# Designing a minibinder for a ubiquitin-like domain

The binder covers a patch of its target, a ubiquitin-like domain-containing protein, formed by two neighbouring strands and an adjacent helix. All structures and binding outcomes here come from computer prediction, with nothing measured in the laboratory.

Target sequence: MSGENESGSPSAERNEAPAGGEHLNIKVTDNNNEVFFKIKRSTKLEKLMTAFCERQGKNVDSVRFLFEGQRVQKTDTPDSLEMTDGDTLEVHQEQVGGGSC

Starting binder: PSLRTRLIFRFMDRLAKALLKQLGISENADIILMEYREPPEENAAKFGLNEDYWGVILLVGNKRYEYGIAESEFEKELEKIKNQ

Folding the sequences together gives this model.
């Protein structure tokens, strides 16, 4: 009885949605707000970024969007960033910084 | 992601399909967004609501469609999805 029937596991928790996804669900969050998006994998993230900023009353150029710690560019798409369903984008205020090598 | 976030995404998938069908639109939306909203005094008067709600926006080509879902109804739908 201590067998592992749970190894065959809940069908709702499968990572088997590889080929069908024309759209991705993405959560976009900053310090205070969460917005849930559904967009096509080929859609430029500029559209998502603009929509988020309009809802927040911000200029899109006043913030930066991060995926896994990397800055998202306006020309990126979910496909170009290799995003998967349910991924999160973090929004941070643009900061003045010297930087570089 | 959390269980709640996964249920929200499943709700969004179902909602998108239903709304596009209701609108008679056969193509997929370019963007669908959903956000939690607390009713300010003006929204309370405008919608006759005494509870928070979820705002939904669909962008399909050059068209924009807006909907609201009462928080109590939203939670009922999430519970249905959880129990399937």
């Amino acid at each position: 009885m201590s067998g592992e029937n749970e190894s065959g596991s809940p069908s709702a928790e499968r990572n088997e949605a590889p080929a069908g996804g024309e759209h991705l669900n993405i959560k976009v969050t900053d310090n205070n707000n969460e917005v849930f998006f559904k967009i096509k994998r080929s859609t430029k993230l500029e559209k998502l970024m603009t929509a988020f900023c309009e809802r927040q009353g911000k200029n899109v150029d006043s913030v930066r969007f991060l995926f896994e710690g990397q800055r998202v560019q306006k020309t990126d798409t979910p496909d170009s960033l290799e995003m998967t369903d349910g991924d999160t984008l973090e929004v941070h205020q643009e900061q003045v910084g010297g930087g570089s090598c | 992601p959390s269980l709640r976030t996964r249920l929200i995404f499943r709700f969004m998938d179902r909602l998108a399909k239903a709304l596009l069908k209701q609108l008679g639109i056969s193509e997929n939306a370019d963007i669908i967004l959903m956000e939690y909203r607390e009713p300010p005094e003006e929204n309370a008067a405008k919608f006759g609501l005494n509870e928070d709600y979820w705002g939904v926006i669909l962008l399909v080509g050059n068209k924009r469609y807006e909907y609201g879902i009462a928080e109590s109804e939203f939670e009922k739908e999430l519970e249905k999805i959880k129990n399937q």

Residues belong to the binder unless marked as the target's. Each design is compared with the parent sequence, the best so far, and its substitutions are dropped unless stated otherwise.

## The first helix and the edge strand

Does binding survive Phe9Thr and Ile32Leu intact? Helical Phe9 rests on target Asn25, Ile26, Lys27, Phe36 and Gly86. Ile32, in the first strand, packs against target Lys38 and pairs with it through a backbone hydrogen bond.

Prediction: Yes, essentially intact. Thr9 reaches only target Asn25, and Asp30 loses its salt bridge to target Lys40. Leu32 keeps the backbone bond, which may matter more than the lost packing.

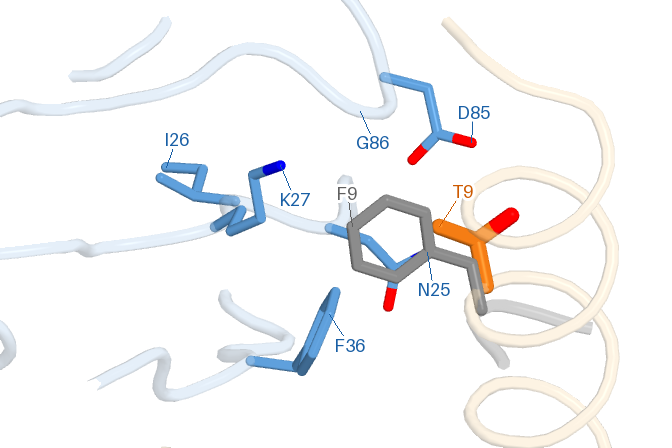
Phe9Thr near target Asn25, Lys27 and Phe36, with the old side chain gray, the new one orange and target residues blue. In every panel, a dashed line is a polar contact in that particular model; only those that persist from model to model count as bonds in the text.

In what direction, if any, would Thr5Asn and Met34Phe move binding? Helical Thr5 grazes target Lys27 and Phe36, while the backbone of Met34 pairs with target Phe36.

Prediction: Downward. Asn5 packs against target Phe36, Phe34 keeps the pairing, and Phe9 leaves target Ile26 and Lys27. The previous design tolerates losing those contacts, so they do not readily explain the drop.

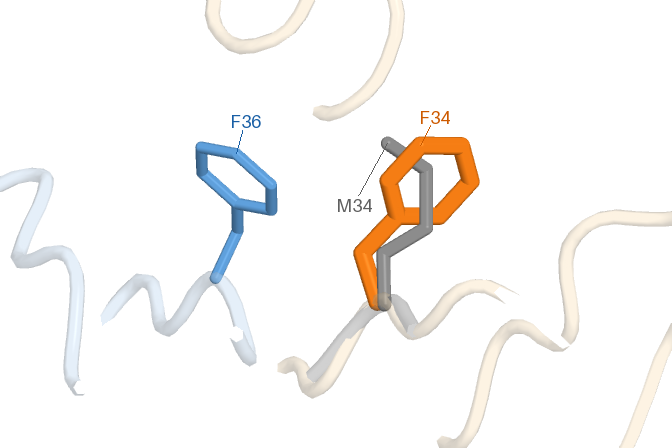
Met34Phe beside target Phe36.

Would Ala16Gly and Asp30Glu likely compromise the binder's hold? Helical Ala16 brushes target Lys38, and Asp30, in the loop before the strand, forms salt bridges with target Lys40 and Lys47.

Prediction: Unlikely; the hold probably stays the same. Gly16 loses touch, while Glu30 packs and forms a salt bridge with target Lys47 alone. Keeping an acid beside these lysines may suffice.

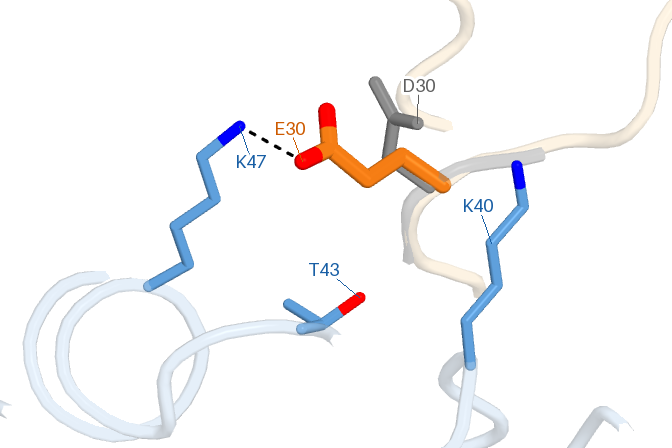
Asp30Glu near target Lys40, Thr43 and Lys47.

Does binding withstand Phe9Met, Ile32Pro and Arg64Leu? Phe9 covers the patch around target Phe36, Ile32 pairs with target Lys38, and third-strand Arg64 lies near the like-charged target Arg55.

Prediction: No, it weakens sharply, and no reliable bound arrangement emerges. Proline lacks the backbone NH used in strand pairing, making Pro32 a plausible but unproven cause.

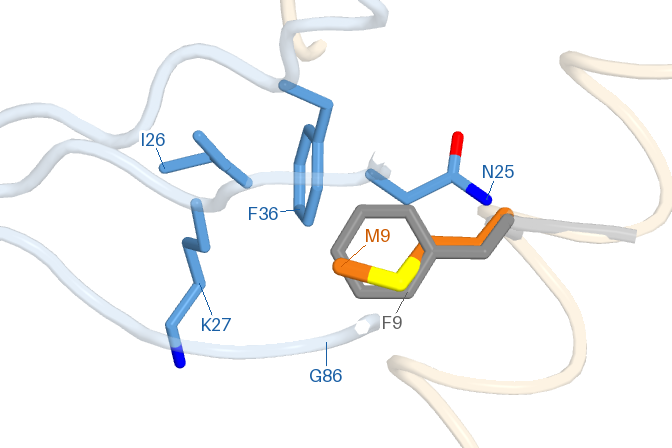
Phe9Met, overlaid on the parent's pose, near target Asn25, Lys27 and Phe36.

Which way, if any, would Arg6Asp and Ile32Asn move binding? Helical Arg6 has no lasting target contact, while Ile32 pairs with and leans on target Lys38.

Prediction: Downward, and the binder shifts. Asp6 stays clear, Asn32 only skims target Ile39, Lys40, Thr43 and Lys47, and Met34 takes over the pairing with target Lys38. Ile31 leaves target Phe37 and Ile39, so lost hydrophobic packing may contribute.

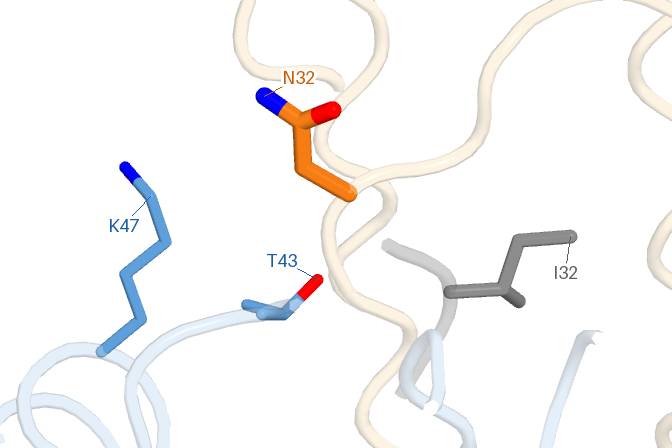
Ile32Asn near target Thr43 and Lys47, with the old binder overlaid on the new pose.

## The strand and the residues around it

Would Ile31Val, Met34Thr and Glu35Arg likely loosen the binder's hold? Ile31 sits against target Phe37, Ile39 and Lys47. Met34 pairs with target Phe36, and Glu35 packs on target Val35 and Arg55, forming a salt bridge with the latter.

Prediction: Unlikely; the hold would probably tighten. Val31 now pairs with target Lys38, Thr34 meets target Val35 and Arg55, and Arg35 makes a backbone hydrogen bond to target Arg55. The strand appears to slide by one residue, perhaps to a better fit, though no single substitution can be credited. This design becomes the parent sequence.

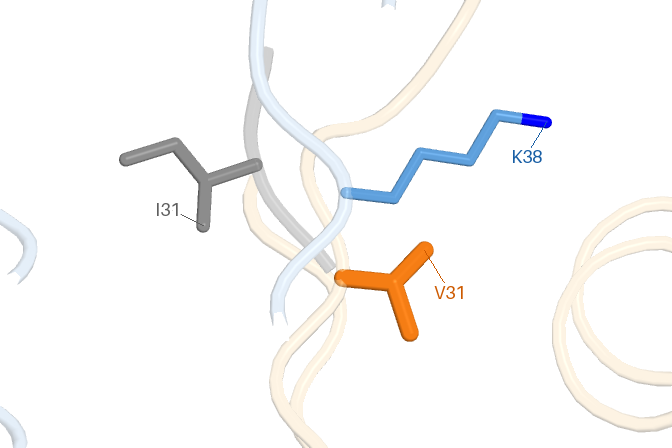
Ile31Val beside target Lys38, with the old binder overlaid on the new pose.

Does binding survive Leu33Glu and Tyr36Phe intact? In the strand, Leu33 now pairs with and packs on target Phe36, while Tyr36 rests on target Arg55.

Prediction: No, it weakens greatly, leaving no dependable pose. A charge may suit the aromatic surface poorly, although losing the tyrosine hydroxyl could also matter.

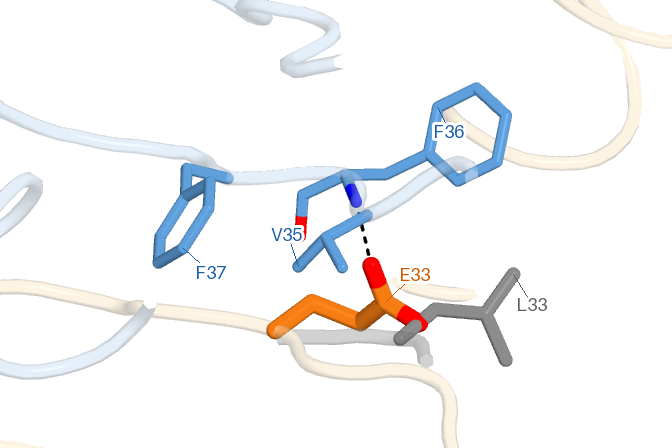
Leu33Glu near target Val35, Phe36 and Phe37.

In what direction, if any, would Ser26Pro and Arg35Leu move binding? Loop residue Ser26 makes no regular target contact, and Arg35 has its backbone hydrogen bond to target Arg55.

Prediction: Upward, with another shift in pose. Leu35 pairs with and packs on target Phe36, Ala16 settles against target Lys38, and Asn28 gains a backbone hydrogen bond to target Lys40. Leucine plausibly suits the aromatic ring and removes a positive charge from a basic neighbourhood, while Pro26, still off the target, may stiffen the loop. Both carry forward into the new parent sequence.

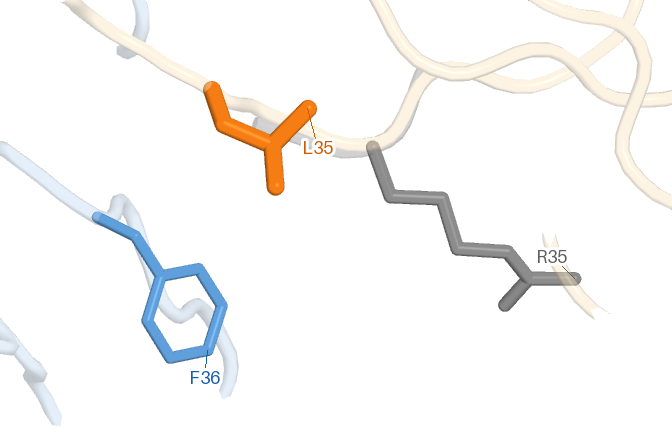
Arg35Leu beside target Phe36, with the old binder overlaid on the new pose.

Would Asn28Asp and Thr34Met likely compromise the hold? Asn28 has that backbone bond to target Lys40, and Thr34 now lies against target Phe37.

Prediction: Unlikely; it probably stays the same. Asp28 keeps the bond, and the longer Met34 spreads across target Val35, Phe37, Ala51 and Arg55. The added contacts bring no evident gain.

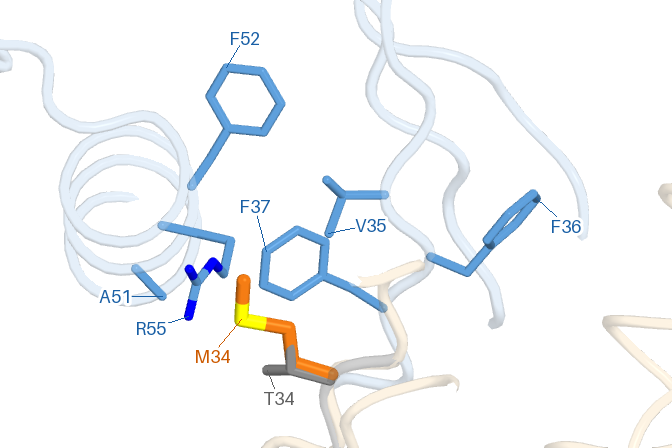
Thr34Met among target Val35, Phe37, Ala51 and Arg55.

Does binding survive Val31Ile with Thr34Met? Val31 now only skirts target His23, Lys38, Ile39 and Lys40, while Thr34 touches target Phe37.

Prediction: Yes, about as before. Ile31 remains peripheral and Met34 makes the same wider contacts, suggesting that both sites have room to spare.

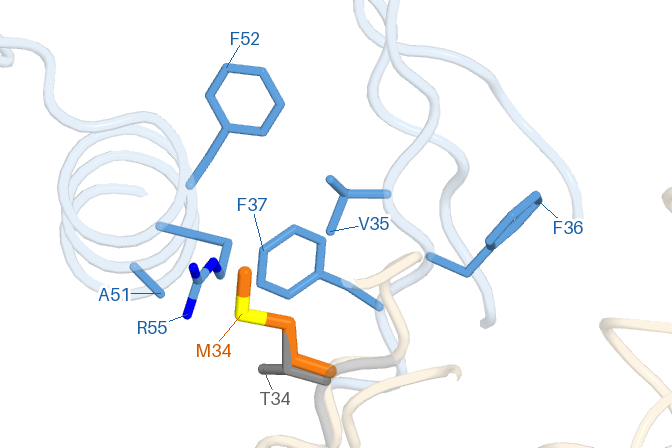
Thr34Met near target Phe37, Phe52 and Arg55.

Where, if anywhere, would Asn28Asp, Thr34Met and Arg37Pro move binding? Asn28 bonds to target Lys40, Thr34 meets target Phe37, and Arg37, late in the strand, has no stable partner on the target.

Prediction: Nowhere; it stays put. Asp28 and Met34 behave as before, and Pro37 just grazes target Glu34. Proline is presumably tolerated because it lies beyond the paired stretch.

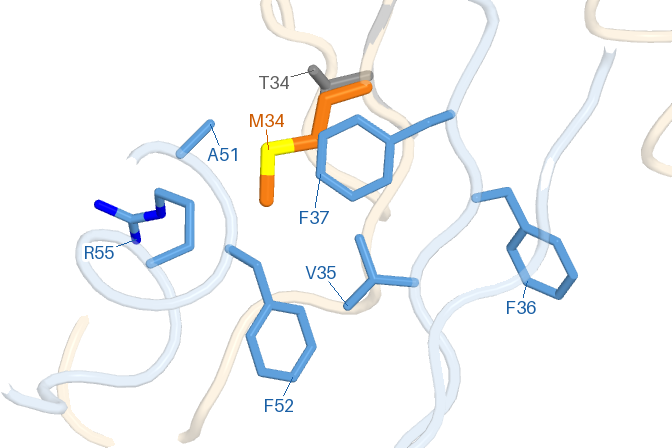
Thr34Met beside target Val35, Phe37 and Ala51.

## The helix face and the connecting loop

Would Met12Arg, Arg14Trp and Leu35Phe likely compromise the hold? Helical Met12 packs on target Phe36 and Phe37, Arg14 stays off the target, and Leu35 pairs with and lies against target Phe36.

Prediction: Yes, likely severely, with no credible pose remaining. Arg12 would bring charge into a hydrophobic contact near target Lys38, and Phe35 may crowd it, but their effects cannot be separated.

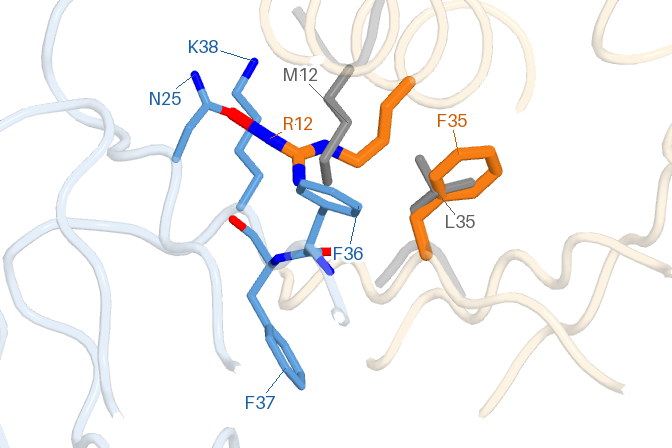
Met12Arg and Leu35Phe near target Phe36, Phe37 and Lys38.

Does binding come through Arg14Tyr, Glu27Lys and Ala70Gly intact? Loop residue Glu27 brushes target His23, while Arg14 and third-strand Ala70 make no lasting target contact.

Prediction: Yes, intact. Lys27 still brushes target His23 and the others stay clear, probably too far out to matter.

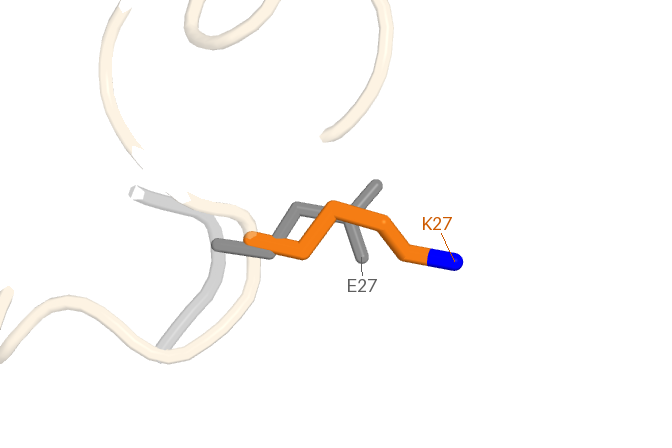
Glu27Lys, with no target residue close enough to draw.

In what direction, if any, would Asp30Ser, Leu33Asp and Lys80His move binding? Asp30 packs on target Lys40 and hydrogen-bonds to target Thr43. Leu33 now pairs with target Lys38, and Lys80, in the third helix, is off the interface.

Prediction: Steeply downward. Asp33 keeps the pairing and His80 stays clear, but Ser30 only grazes target Lys40. Ala16 leaves target Lys38, and Ala29 loses a backbone hydrogen bond to target His23. Both designs with an acid at 33 fare badly, hinting that leucine supports the strand, though neither isolates it.

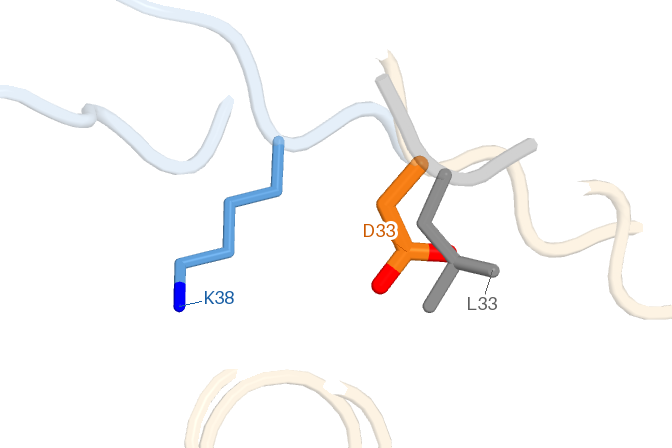
Leu33Asp beside target Lys38.

Would Glu27Ala, Asp30Tyr and Val31Lys likely weaken the hold? Glu27 skims target His23, Asp30 engages target Lys40 and Thr43, and Val31 lies loosely near target Lys38 and Lys40.

Prediction: Yes, likely by a wide margin, and no trustworthy pose forms. Removing acids and adding lysine beside the target's lysines may cause repulsion, and Tyr30 may be too bulky.

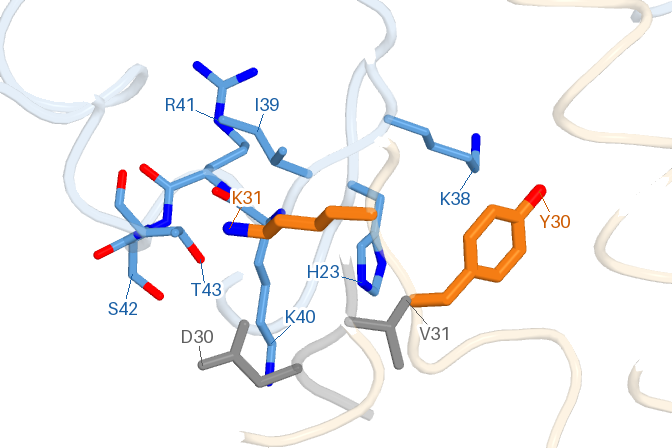
Asp30Tyr and Val31Lys, overlaid on the parent's pose, near target Lys38, Lys40 and Thr43.

Does binding survive Asn28Asp, Thr34Met and Lys80Arg? Asn28 bonds to target Lys40, Thr34 rests on target Phe37, and Lys80 has no target partner.

Prediction: Yes, much unchanged. Asp28 keeps its bond and Met34 again reaches target Ala51 and Arg55. Arg80 preserves the charge away from the interface, where little effect is expected.

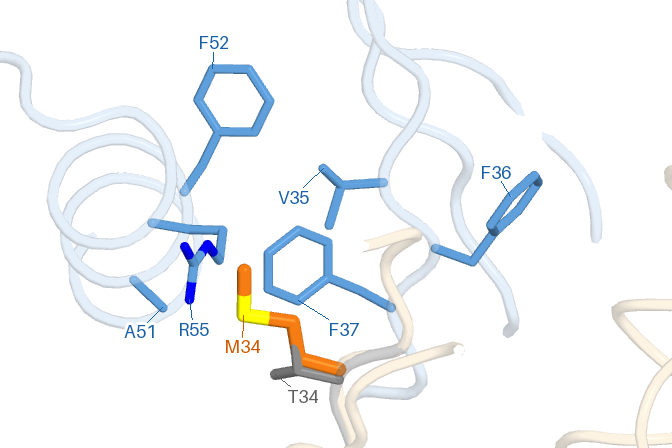
Thr34Met near target Val35, Ala51 and Arg55.

Which way, if any, would Asn28Gly and Glu73Asp move binding? Asn28 makes its backbone bond to target Lys40, and third-helix Glu73 is out of contact.

Prediction: Neither way. Asp73 stays clear, and even Gly28 keeps the bond, suggesting that it needs no side chain.

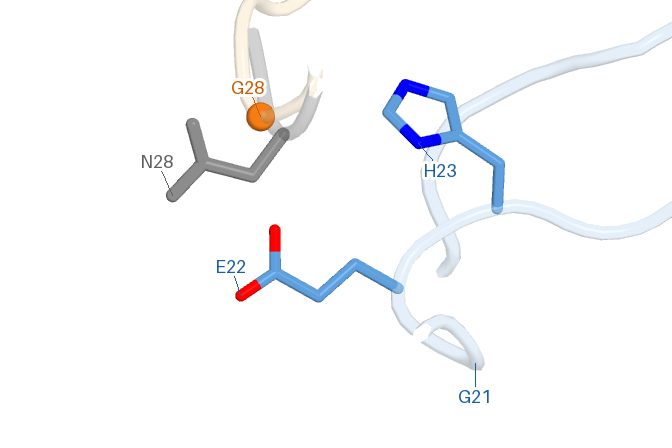
Asn28Gly near target Gly21, Glu22 and His23.

Would Pro1Ser and Asn28Asp likely compromise the hold? Terminal Pro1 grazes target Gly86, and Asn28 bonds to target Lys40.

Prediction: Unlikely; it probably stays level. Ser1 gives up an apparently dispensable contact, and Asp28 preserves the backbone bond.

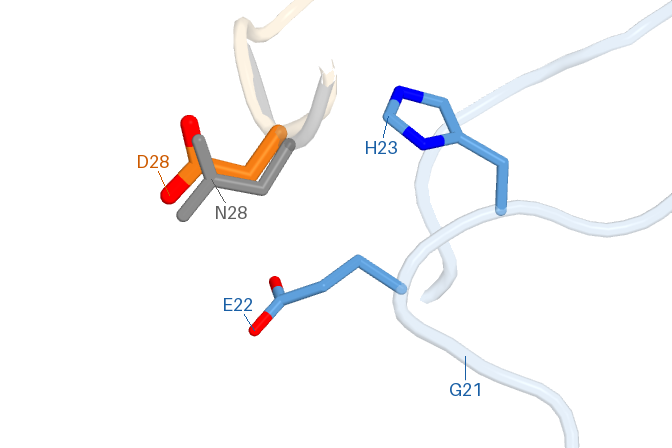
Asn28Asp near target Gly21, Glu22 and His23.

Does binding survive Phe9His, Met12Val and Ala16Trp intact? Along the helix, Phe9 covers target Asn25, Ile26, Lys27, Phe36 and Gly86, Met12 meets target Phe36 and Phe37, and Ala16 touches target Lys38.

Prediction: Yes, intact. His9 retains target Asn25 and Phe36, Val12 moves to target Lys38, and Trp16 lies on target His23 and Lys38. The large tryptophan may offset packing lost elsewhere.

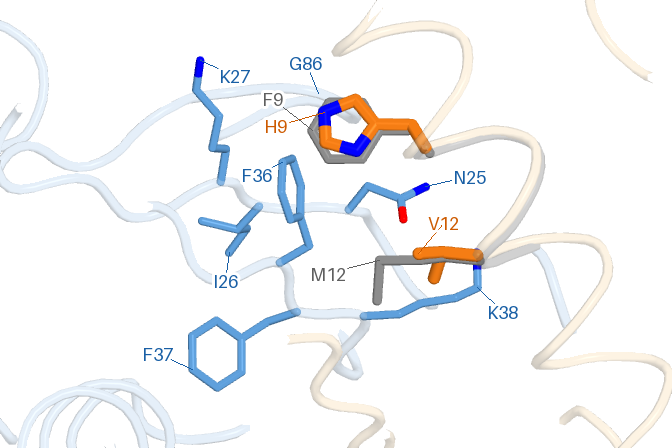
Phe9His and Met12Val near target Asn25, Phe36 and Lys38.

## The whole interface

The best design comes from the Ser26Pro and Arg35Leu step and differs from the start by Ser26Pro, Ile31Val, Met34Thr and Glu35Leu. It is predicted to bind far better than the starting binder, with a confidently modelled interface.

Final binder: PSLRTRLIFRFMDRLAKALLKQLGIPENADVILTLYREPPEENAAKFGLNEDYWGVILLVGNKRYEYGIAESEFEKELEKIKNQ

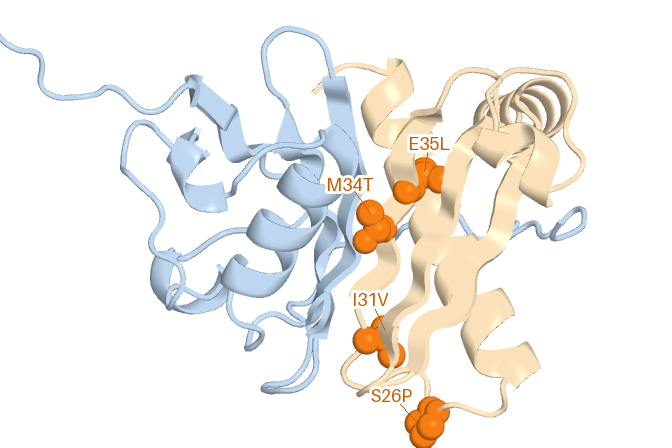
The final complex, with the target pale blue, the binder pale orange and side chains that differ from the start as orange spheres.

The predictions favor a binder that extends the target's sheet, with Leu33 pairing to target Lys38 and Leu35 to target Phe36. Hydrophobic Ile8, Phe9, Met12, Leu35 and Trp54 surround target Phe36, though positions 9 and 12 accept some smaller replacements. Ile32 packs on target Ile39 and Lys47, Tyr36 on target Val35 and Arg55, and either threonine or methionine at 34 serves against target Phe37.

Acids suit the basic rim: Asp13 forms a salt bridge with target Lys38, Glu38 does so with target Arg55, and Asp30 sits by target Lys40 and Thr43. Position 28 bonds through its backbone and tolerates asparagine, aspartate or glycine.

The predictions argue against proline within the paired strand, acids at 33, positive charge at 12 or 31, and giving up the acid at 30. Each warning comes from designs with several substitutions, so the individual blame remains an inference.